# Designing a Nanobody Against a DUF2750 Domain Protein

## The target surface and the starting binder

The binder covered a mixed surface: exposed strand residues, the loops beside them, and the faces of neighboring helices. Greasy and aromatic side chains were interspersed there with acidic and basic ones, so both shape and charge mattered. The target was a bacterial DUF2750 domain-containing protein, and the binder was a nanobody, a single antibody domain that binds mainly through three loops, CDR1 to CDR3.

Nothing here was measured: a structure prediction model supplied every structure, and its assessment of each mutant's interface supplied every gain or loss in binding.

Target sequence: MLLDRATCDANHRRFIERVVEKEMVWYLSHPAGVANSVSNDDEETTVLMFWSDRAYATRARSNGFEDYEETSMDLFDFLFRWLPGMSEDGVLAGTNWTGDLIGVECDPFELREEIESEMPVELQQNHKDRYDALNK

Starting binder sequence: QVQLVESGGGLVQAGGTLKLSCAASGSIFSITEVAWYRQAPGKQRELVASITESGRTDYADSVKGRFTISKDNAENTLYLRMNSLKPEDTAVYYCKATEVDLWEATVYWGQGTQVTVSS

Predicted structure:
Amino acid sequence: MLLDRATCDANHRRFIERVVEKEMVWYLSHPAGVANSVSNDDEETTVLMFWSDRAYATRARSNGFEDYEETSMDLFDFLFRWLPGMSEDGVLAGTNWTGDLIGVECDPFELREEIESEMPVELQQNHKDRYDALNK
Amino acid sequence: QVQLVESGGGLVQAGGTLKLSCAASGSIFSITEVAWYRQAPGKQRELVASITESGRTDYADSVKGRFTISKDNAENTLYLRMNSLKPEDTAVYYCKATEVDLWEATVYWGQGTQVTVSS
Repeated sequence: MLLDRATCDANHRRFIERVVEKEMVWYLSHPAGVANSVSNDDEETTVLMFWSDRAYATRARSNGFEDYEETSMDLFDFLFRWLPGMSEDGVLAGTNWTGDLIGVECDPFELREEIESEMPVELQQNHKDRYDALNK
Repeated sequence: QVQLVESGGGLVQAGGTLKLSCAASGSIFSITEVAWYRQAPGKQRELVASITESGRTDYADSVKGRFTISKDNAENTLYLRMNSLKPEDTAVYYCKATEVDLWEATVYWGQGTQVTVSS
């Protein structure tokens, strides 16, 4: 009953903590695109899945994504390229979903705010400096 | 199109060192991640090490502490320094580059370079 929700919330919180710590985000890639699912709340809404650890992405492969490859990106690219693009496309983020593809669905803008609220000030400034340098 | 060419493989005694190189040709501006994979006969291809655009790295447990991935963006070249080589490291080593946007991923593979570690 509530055990599955508590697990999903714990996995989500771990996602936030670890992506800030490692400054990396994992996903599954394939020539047909990145691993995705359909929202539980809206069957026309796509959810892209992301993991804080390679091992979590590996476990998700075993449930329909065996031909996909674990792939990583910088946290900077996730926050400044992927989440904004997902927001424009009306796409949600799934964070640390289990191998059964169960987990929290996040609005990209809210997810970015949540991650940034956990970032040390020095990291936030580093990201701002990188962003400003790319947009001169 | 990105083309990837590996070099630096060969025969080496256990405990030895090799440095693999992967030269990229063409544009790599959209590349999200570059990585080394290996495939031993009769086994599935496995991730050895990966490096993000900004230089964050990840390693398979079996190679941590022995292998080092690095890259030179100015030369469009990816490296794998392999120390303390074991016979179990014998495999064809492949360079991989992934170019991804939200809806499409293009994966580029090199042709591979053979590494053979004798006891």

Numbering runs sequentially along each chain. Each mutant was compared with the best design so far, the baseline, and its changes were kept only if predicted binding improved.

## CDR2 along the strands

The first mutant combined E53H and R56M, both in CDR2. It was predicted to engage the target less tightly than the baseline did. Binder Glu53 had sat near target Asp77, a like-charge pairing, while binder Arg56 packed on Glu23 and Met24 and formed a salt bridge with Glu23. The mutant's placement was too uncertain to read new contacts. Methionine carries no charge, so loss of the Glu23 salt bridge may have contributed, but the two changes were not separated.

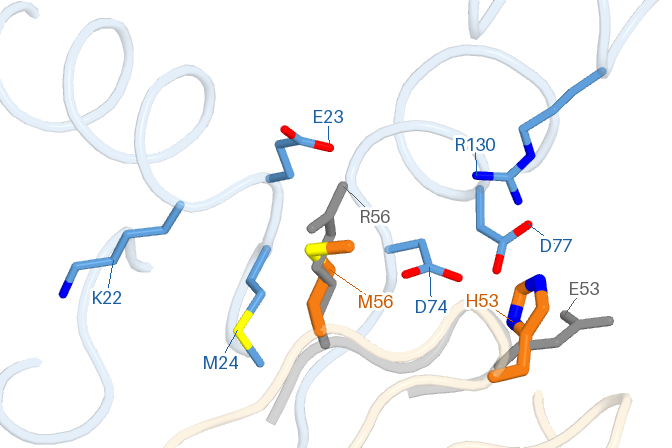
Close-up of E53H and R56M, with old side chains in gray, new ones in orange, and target residues Lys22, Glu23, Met24, Asp74, Asp77 and Arg130 in blue. These views use one predicted model apiece and draw its polar contacts as dashes; only those that persist from model to model count as bonds in the text.

The next mutant carried D58Q and Y59F, at the end of CDR2. Following these changes, the complex was predicted to show strongly impaired binding. In the baseline, Asp58 packed on target Trp26 and formed a salt bridge with Arg54; Tyr59 made a hydrogen bond to Arg54 through its backbone. No reliable pose emerged for the mutant. Glutamine is neutral and cannot replace that salt bridge, a likely part of the loss, though the share due to Y59F is unknown.

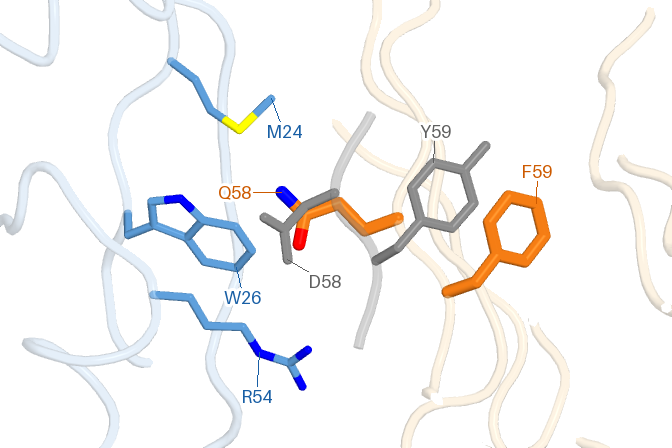
Close-up of D58Q and Y59F, with target residues Met24, Trp26 and Arg54.

## CDR1 and the far end of CDR3

E33D in CDR1 was then paired with A105Y in CDR3. Predicted affinity for the target was greatly reduced. Glu33 had packed on target Thr71 and Ser72 and hydrogen-bonded to both the backbone and side chain of Ser72. Ala105 had made only slight contact with Ser29, His30 and Pro31. The mutant's pose was unreliable, so its contacts could not explain the result. Either the shorter acid or the much larger aromatic ring could have been at fault.

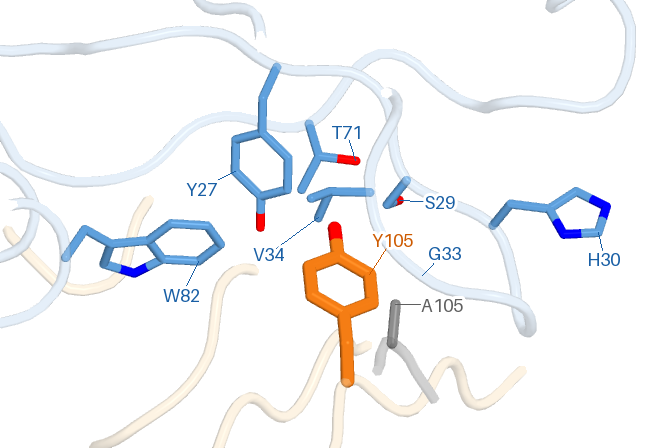
Close-up of A105Y laid onto the earlier design's pose, with target residues Tyr27, Ser29, His30, Gly33, Val34, Thr71 and Trp82.

A105W was tested alone. It was predicted to render the binder far less potent at binding the target. Again the small alanine, with its slight contacts to the Ser29–Pro31 stretch, gave way to a large aromatic, and again no dependable pose resulted. As this was a single change, the loss belonged to tryptophan itself; its bulk may have been too great for the site.

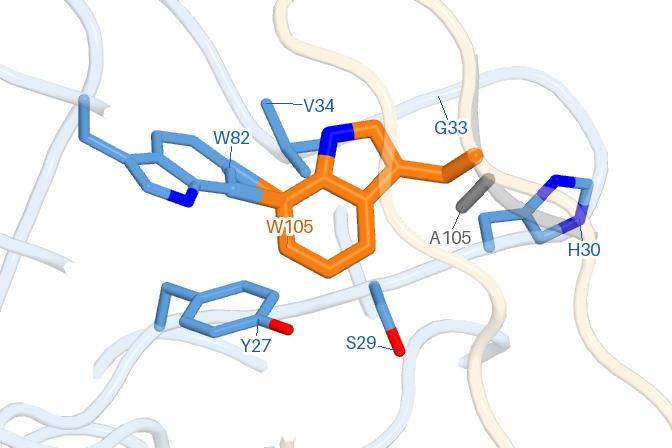
Close-up of A105W, with target residues Tyr27, Ser29, His30, Gly33, Val34 and Trp82.

## The middle of CDR3

L102R, another single change, was evaluated for its effect on binding, and the predicted call was strongly favorable. Leu102 had only grazed target Trp82 and Gly85. Arg102 formed salt bridges with Glu88 and Asp89 on the target helix, and its backbone hydrogen-bonded to Trp82. Packing of binder Leu47 on Arg54 was lost. The likely reason for the gain was opposite charge: arginine suits an acidic patch that leucine could not use. Arg102 entered the baseline.

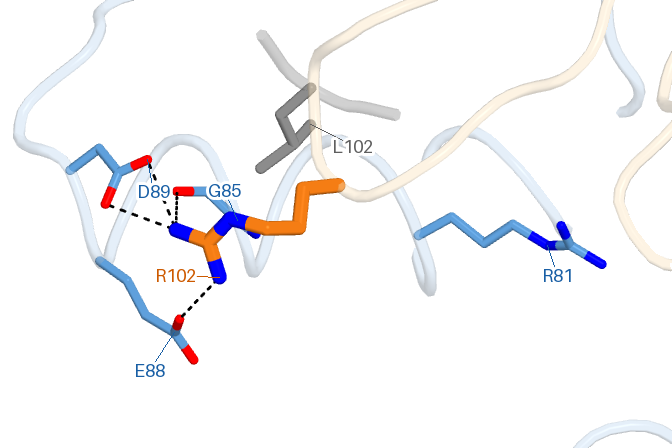
Close-up of L102R, with the old binder laid onto the new pose and target residues Arg81, Gly85, Glu88 and Asp89.

The following mutant joined R56Y in CDR2 to W103I in CDR3. It was predicted to engage the target far less tightly than the baseline did. Arg56 still held its salt bridge with Glu23, while Trp103 packed on Leu48, Gly85, Met86, Asp89 and Val91 and hydrogen-bonded to Asp89. The mutant had no trustworthy pose. Isoleucine has neither an aromatic ring nor a side-chain hydrogen-bonding group, and tyrosine lacks arginine's positive charge; either loss could have weakened binding.

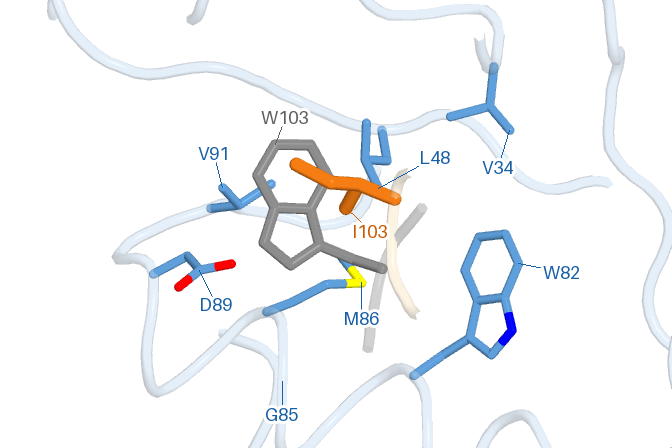
Close-up of W103I, with target residues Val34, Leu48, Trp82, Gly85, Met86, Asp89 and Val91.

## The flanks of CDR2 and CDR3

S54Y in CDR2 came together with A105I in CDR3. Following these changes, the complex was predicted to show improved binding. Ser54 had hydrogen-bonded to Asp74 through both backbone and side chain; Tyr54 kept the backbone bond and packed on Asp74, Phe76 and Arg130. Ala105 had touched Tyr27, whereas Ile105 packed on Tyr27, Ser29, Gly33, Val34 and Trp82. Added packing at both positions probably helped, but the credit could not be divided. Both changes joined the baseline.

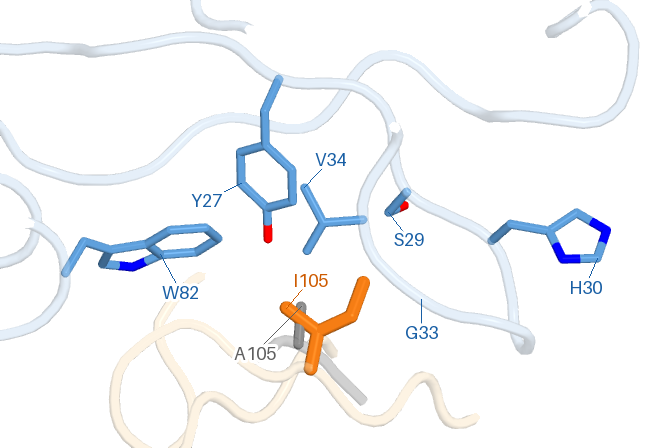
Close-up of A105I, with target residues Tyr27, Ser29, His30, Gly33, Val34 and Trp82.

E53S and R102Y were tried next. Predicted affinity for the target was reduced. Glu53 had made a backbone hydrogen bond to Asp74 despite lying near the acids Asp74 and Asp77; Ser53 hydrogen-bonded to Asp77 instead. Tyr102 gained packing on Leu48, Trp82, Met86 and Asp89, plus a hydrogen bond to Asp89, but lost arginine's salt bridges with Glu88 and Asp89. The missing charge pairing may have outweighed the added packing, although E53S also contributed uncertainty.

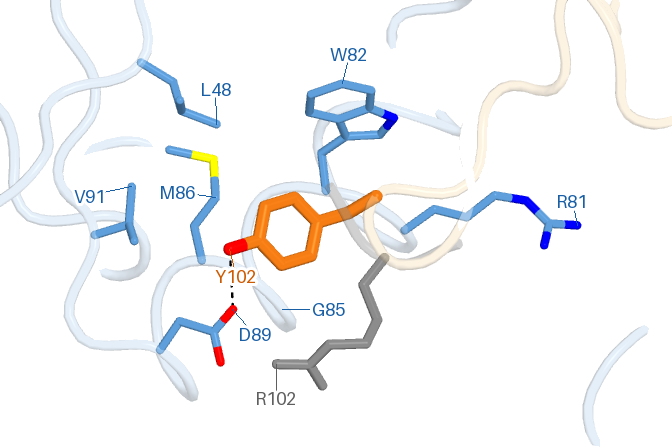
Close-up of R102Y, with target residues Leu48, Arg81, Trp82, Gly85, Met86, Asp89 and Val91.

## The CDR3 tip beside the helix

W103R was a single change. It was predicted to render the binder less potent at binding the target. Trp103 had packed on Leu48, Trp82, Gly85, Met86, Asp89 and Val91, with a hydrogen bond to Asp89. Arg103 gained a salt bridge with Asp89 but lost contact with Leu48 and Val91. The new charge pairing apparently did not repay the lost packing on those greasy residues.

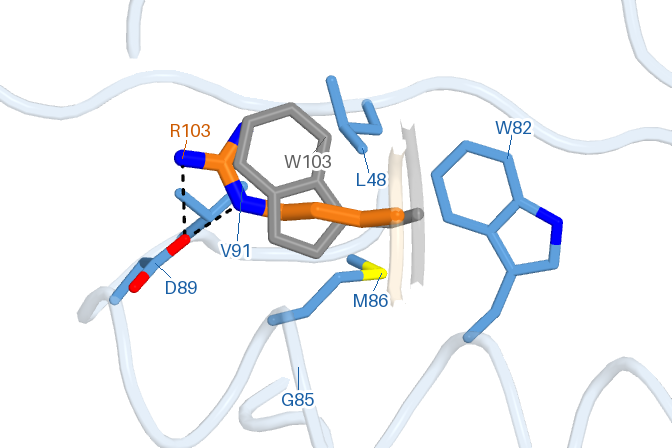
Close-up of W103R, with target residues Leu48, Trp82, Gly85, Met86, Asp89 and Val91.

E33D returned, now with R102K. The pair was evaluated for its effect on binding, and the predicted call was neutral. Asp33 still packed on Ser72 but lost both hydrogen bonds to it and sat near like-charged Asp77. Lys102 kept the salt bridges with Glu88 and Asp89, while losing arginine's hydrogen bond to the Gly85 backbone. Retained positive charge at position 102 may have helped hold binding level. The baseline kept Glu33 and Arg102.

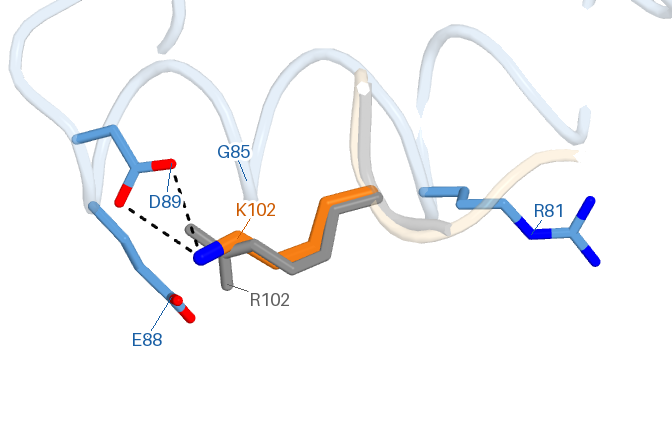
Close-up of R102K, with target residues Arg81, Gly85, Glu88 and Asp89.

## The center of CDR2 and its neighbors

T52I was tested by itself. It was predicted to engage the target far less tightly than the baseline did. Thr52 had packed on Ser72, Met73 and Asp74 and hydrogen-bonded to Asp74. Ile52 kept that packing and added Met24, but the hydrogen bond disappeared, as did the backbone bonds from Glu53 and Tyr54 to Asp74. Isoleucine's nonpolar side chain could not hydrogen-bond, a plausible source of the loss.

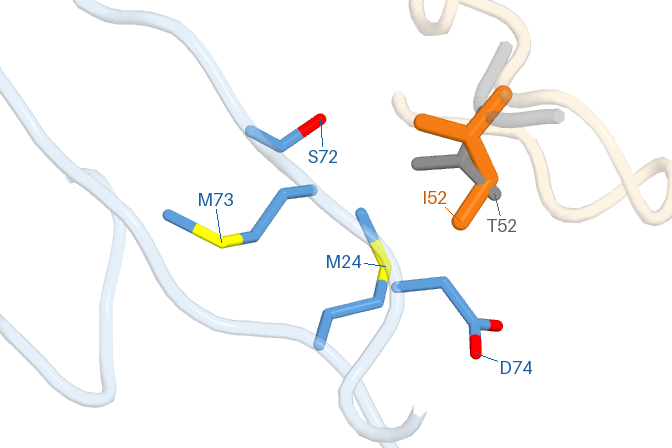
Close-up of T52I, with target residues Met24, Ser72, Met73 and Asp74.

D58K was combined with K96S at the start of CDR3. Following these changes, the complex was predicted to show strongly impaired binding. Asp58 had paired with Arg54 and packed on it and Trp26; Lys96 had hydrogen-bonded to Ser29 and Thr71. The mutant's pose was not dependable. Lysine at position 58 would place positive charge near Arg54, a likely liability, but K96S was not tested separately.

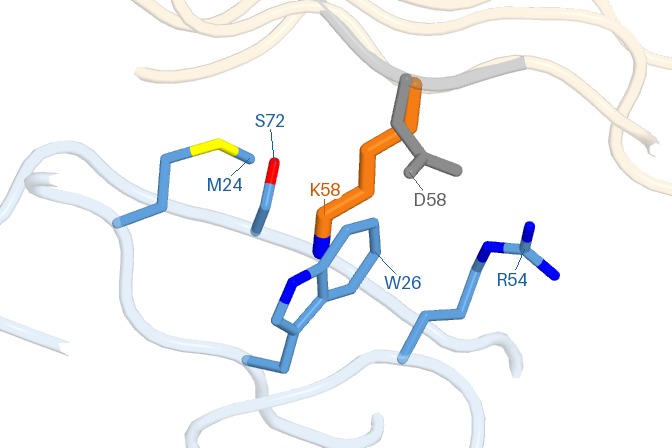
Close-up of D58K laid onto the earlier design's pose, with target residues Met24, Trp26, Arg54 and Ser72.

R56S was paired with T98P in CDR3. Predicted affinity for the target was greatly reduced. Arg56 had kept its contacts with Glu23 and Met24, and Thr98 had packed on Thr71. No new contacts could be read with confidence. Serine is short and neutral, so it could not preserve the Glu23 salt bridge; proline's contribution remained unresolved.

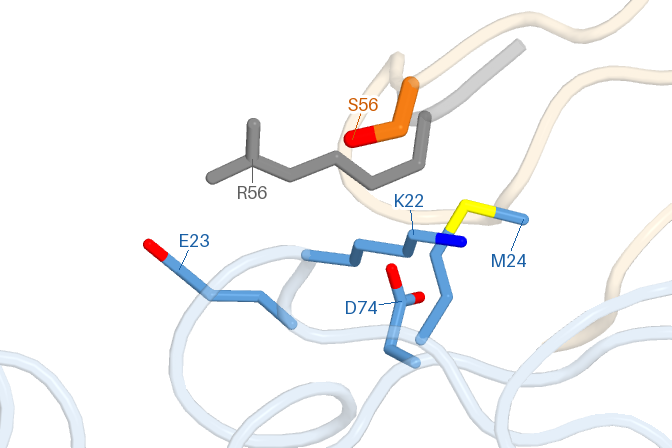
Close-up of R56S laid onto the earlier design's pose, with target residues Lys22, Glu23, Met24 and Asp74.

## CDR3 around Trp82

V100D and I105T altered two CDR3 positions that both touched target Trp82. They were predicted to render the binder far less potent at binding the target. Val100 had packed on Arg81 and Trp82, and Ile105 had filled the area around Tyr27, Ser29, Gly33, Val34 and Trp82. The mutant's placement was unclear. Both replacements are more polar, which may have suited this largely packed region poorly.

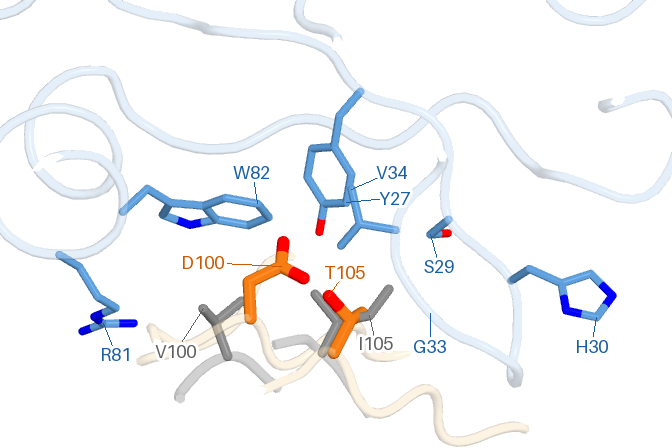
Close-up of V100D and I105T laid onto the earlier design's pose, with target residues Tyr27, Ser29, His30, Gly33, Val34, Arg81 and Trp82.

E53R in CDR2 accompanied W103Y in CDR3. The pair was evaluated for its effect on binding, and the predicted call was favorable. Arg53 kept the backbone hydrogen bond to Asp74 and exchanged glutamate's like-charge proximity to Asp77 for a salt bridge, though it lay near Arg81. Tyr103 retained all of tryptophan's packing partners and the hydrogen bond to Asp89. The new salt bridge was a plausible source of the gain, but neither change was isolated. Both entered the baseline.

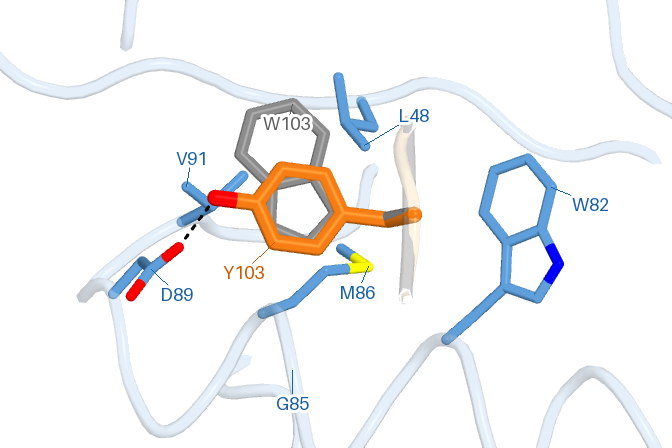
Close-up of W103Y, with target residues Leu48, Trp82, Gly85, Met86, Asp89 and Val91.

## Charge anchors and the CDR1 contact

D58Q reappeared, this time with R102N. The mutant was predicted to engage the target far less tightly than the baseline did. Asp58 had paired with Arg54, and Arg102 with Glu88 and Asp89. The modelled pose shifted, neither new side chain held a steady target contact, and Glu33 lost its contacts with Thr71 and Ser72. Two neutral side chains had replaced two charged anchors, which probably contributed.

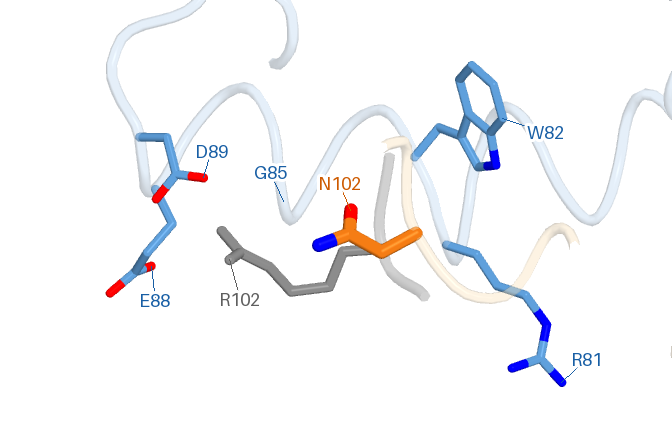
Close-up of R102N, with target residues Arg81, Trp82, Gly85, Glu88 and Asp89.

E33H was a single change in CDR1. Following it, the complex was predicted to show impaired binding. His33 still packed on Thr71 and Ser72 and hydrogen-bonded to the Ser72 backbone, but glutamate's additional bond to the Ser72 side chain was gone. That missing bond may explain the loss.

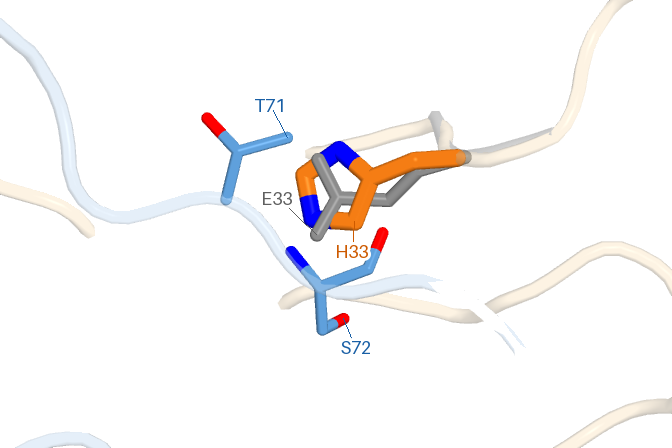
Close-up of E33H, with target residues Thr71 and Ser72.

## The final design

The best design carried L102R, S54Y, A105I, E53R and W103Y. Its predicted binding was far better than the starting binder's, and its modelled interface was confident.

Final binder sequence: QVQLVESGGGLVQAGGTLKLSCAASGSIFSITEVAWYRQAPGKQRELVASITRYGRTDYADSVKGRFTISKDNAENTLYLRMNSLKPEDTAVYYCKATEVDRYEITVYWGQGTQVTVSS

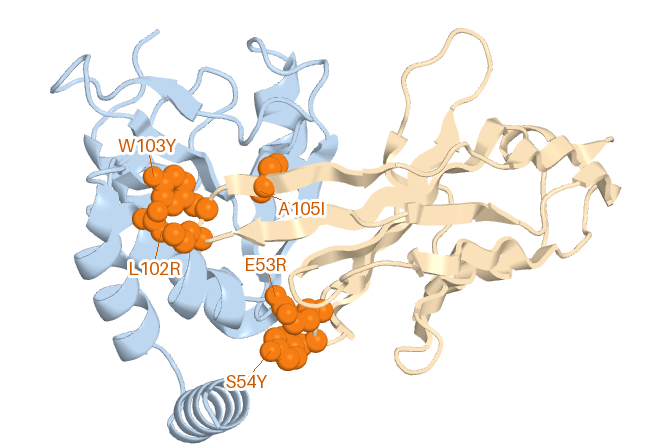
The whole final complex, with the target in pale blue, the binder in pale orange, and side chains that differ from the start as orange spheres.

## What this target wants from a binder

The predictions favor a positive side chain at binder position 102, facing target Glu88 and Asp89. Arginine has the clearest support; lysine held binding level alongside E33D. Tyrosine and asparagine appeared in weaker mutants, each with another change.

At 103, they favor a broad aromatic that can also hydrogen-bond to Asp89. Tyrosine and tryptophan both fit, while arginine was worse alone and isoleucine fared badly in a pair. At 105, a medium-sized greasy side chain is favored: isoleucine succeeded alongside S54Y, whereas tryptophan failed alone. Tyrosine and threonine also appeared in losing pairs. Val100 is best left greasy, though its aspartate variant was never isolated.

In CDR2, the predictions favor keeping Thr52 for Asp74, Arg56 for Glu23 and Asp58 for Arg54. Only the Thr52 evidence comes from a single change. Arg53 and Tyr54 look useful against Asp77 and the Asp74–Phe76–Arg130 area, but each arrived with a partner. In CDR1, Glu33 is the favored match for Ser72; histidine was worse, while aspartate's effect depended on the accompanying change or background.

The general advice is to match charge at the acidic and basic anchors, keep well-sized packing around Trp82, and avoid trading away a polar contact merely to add grease.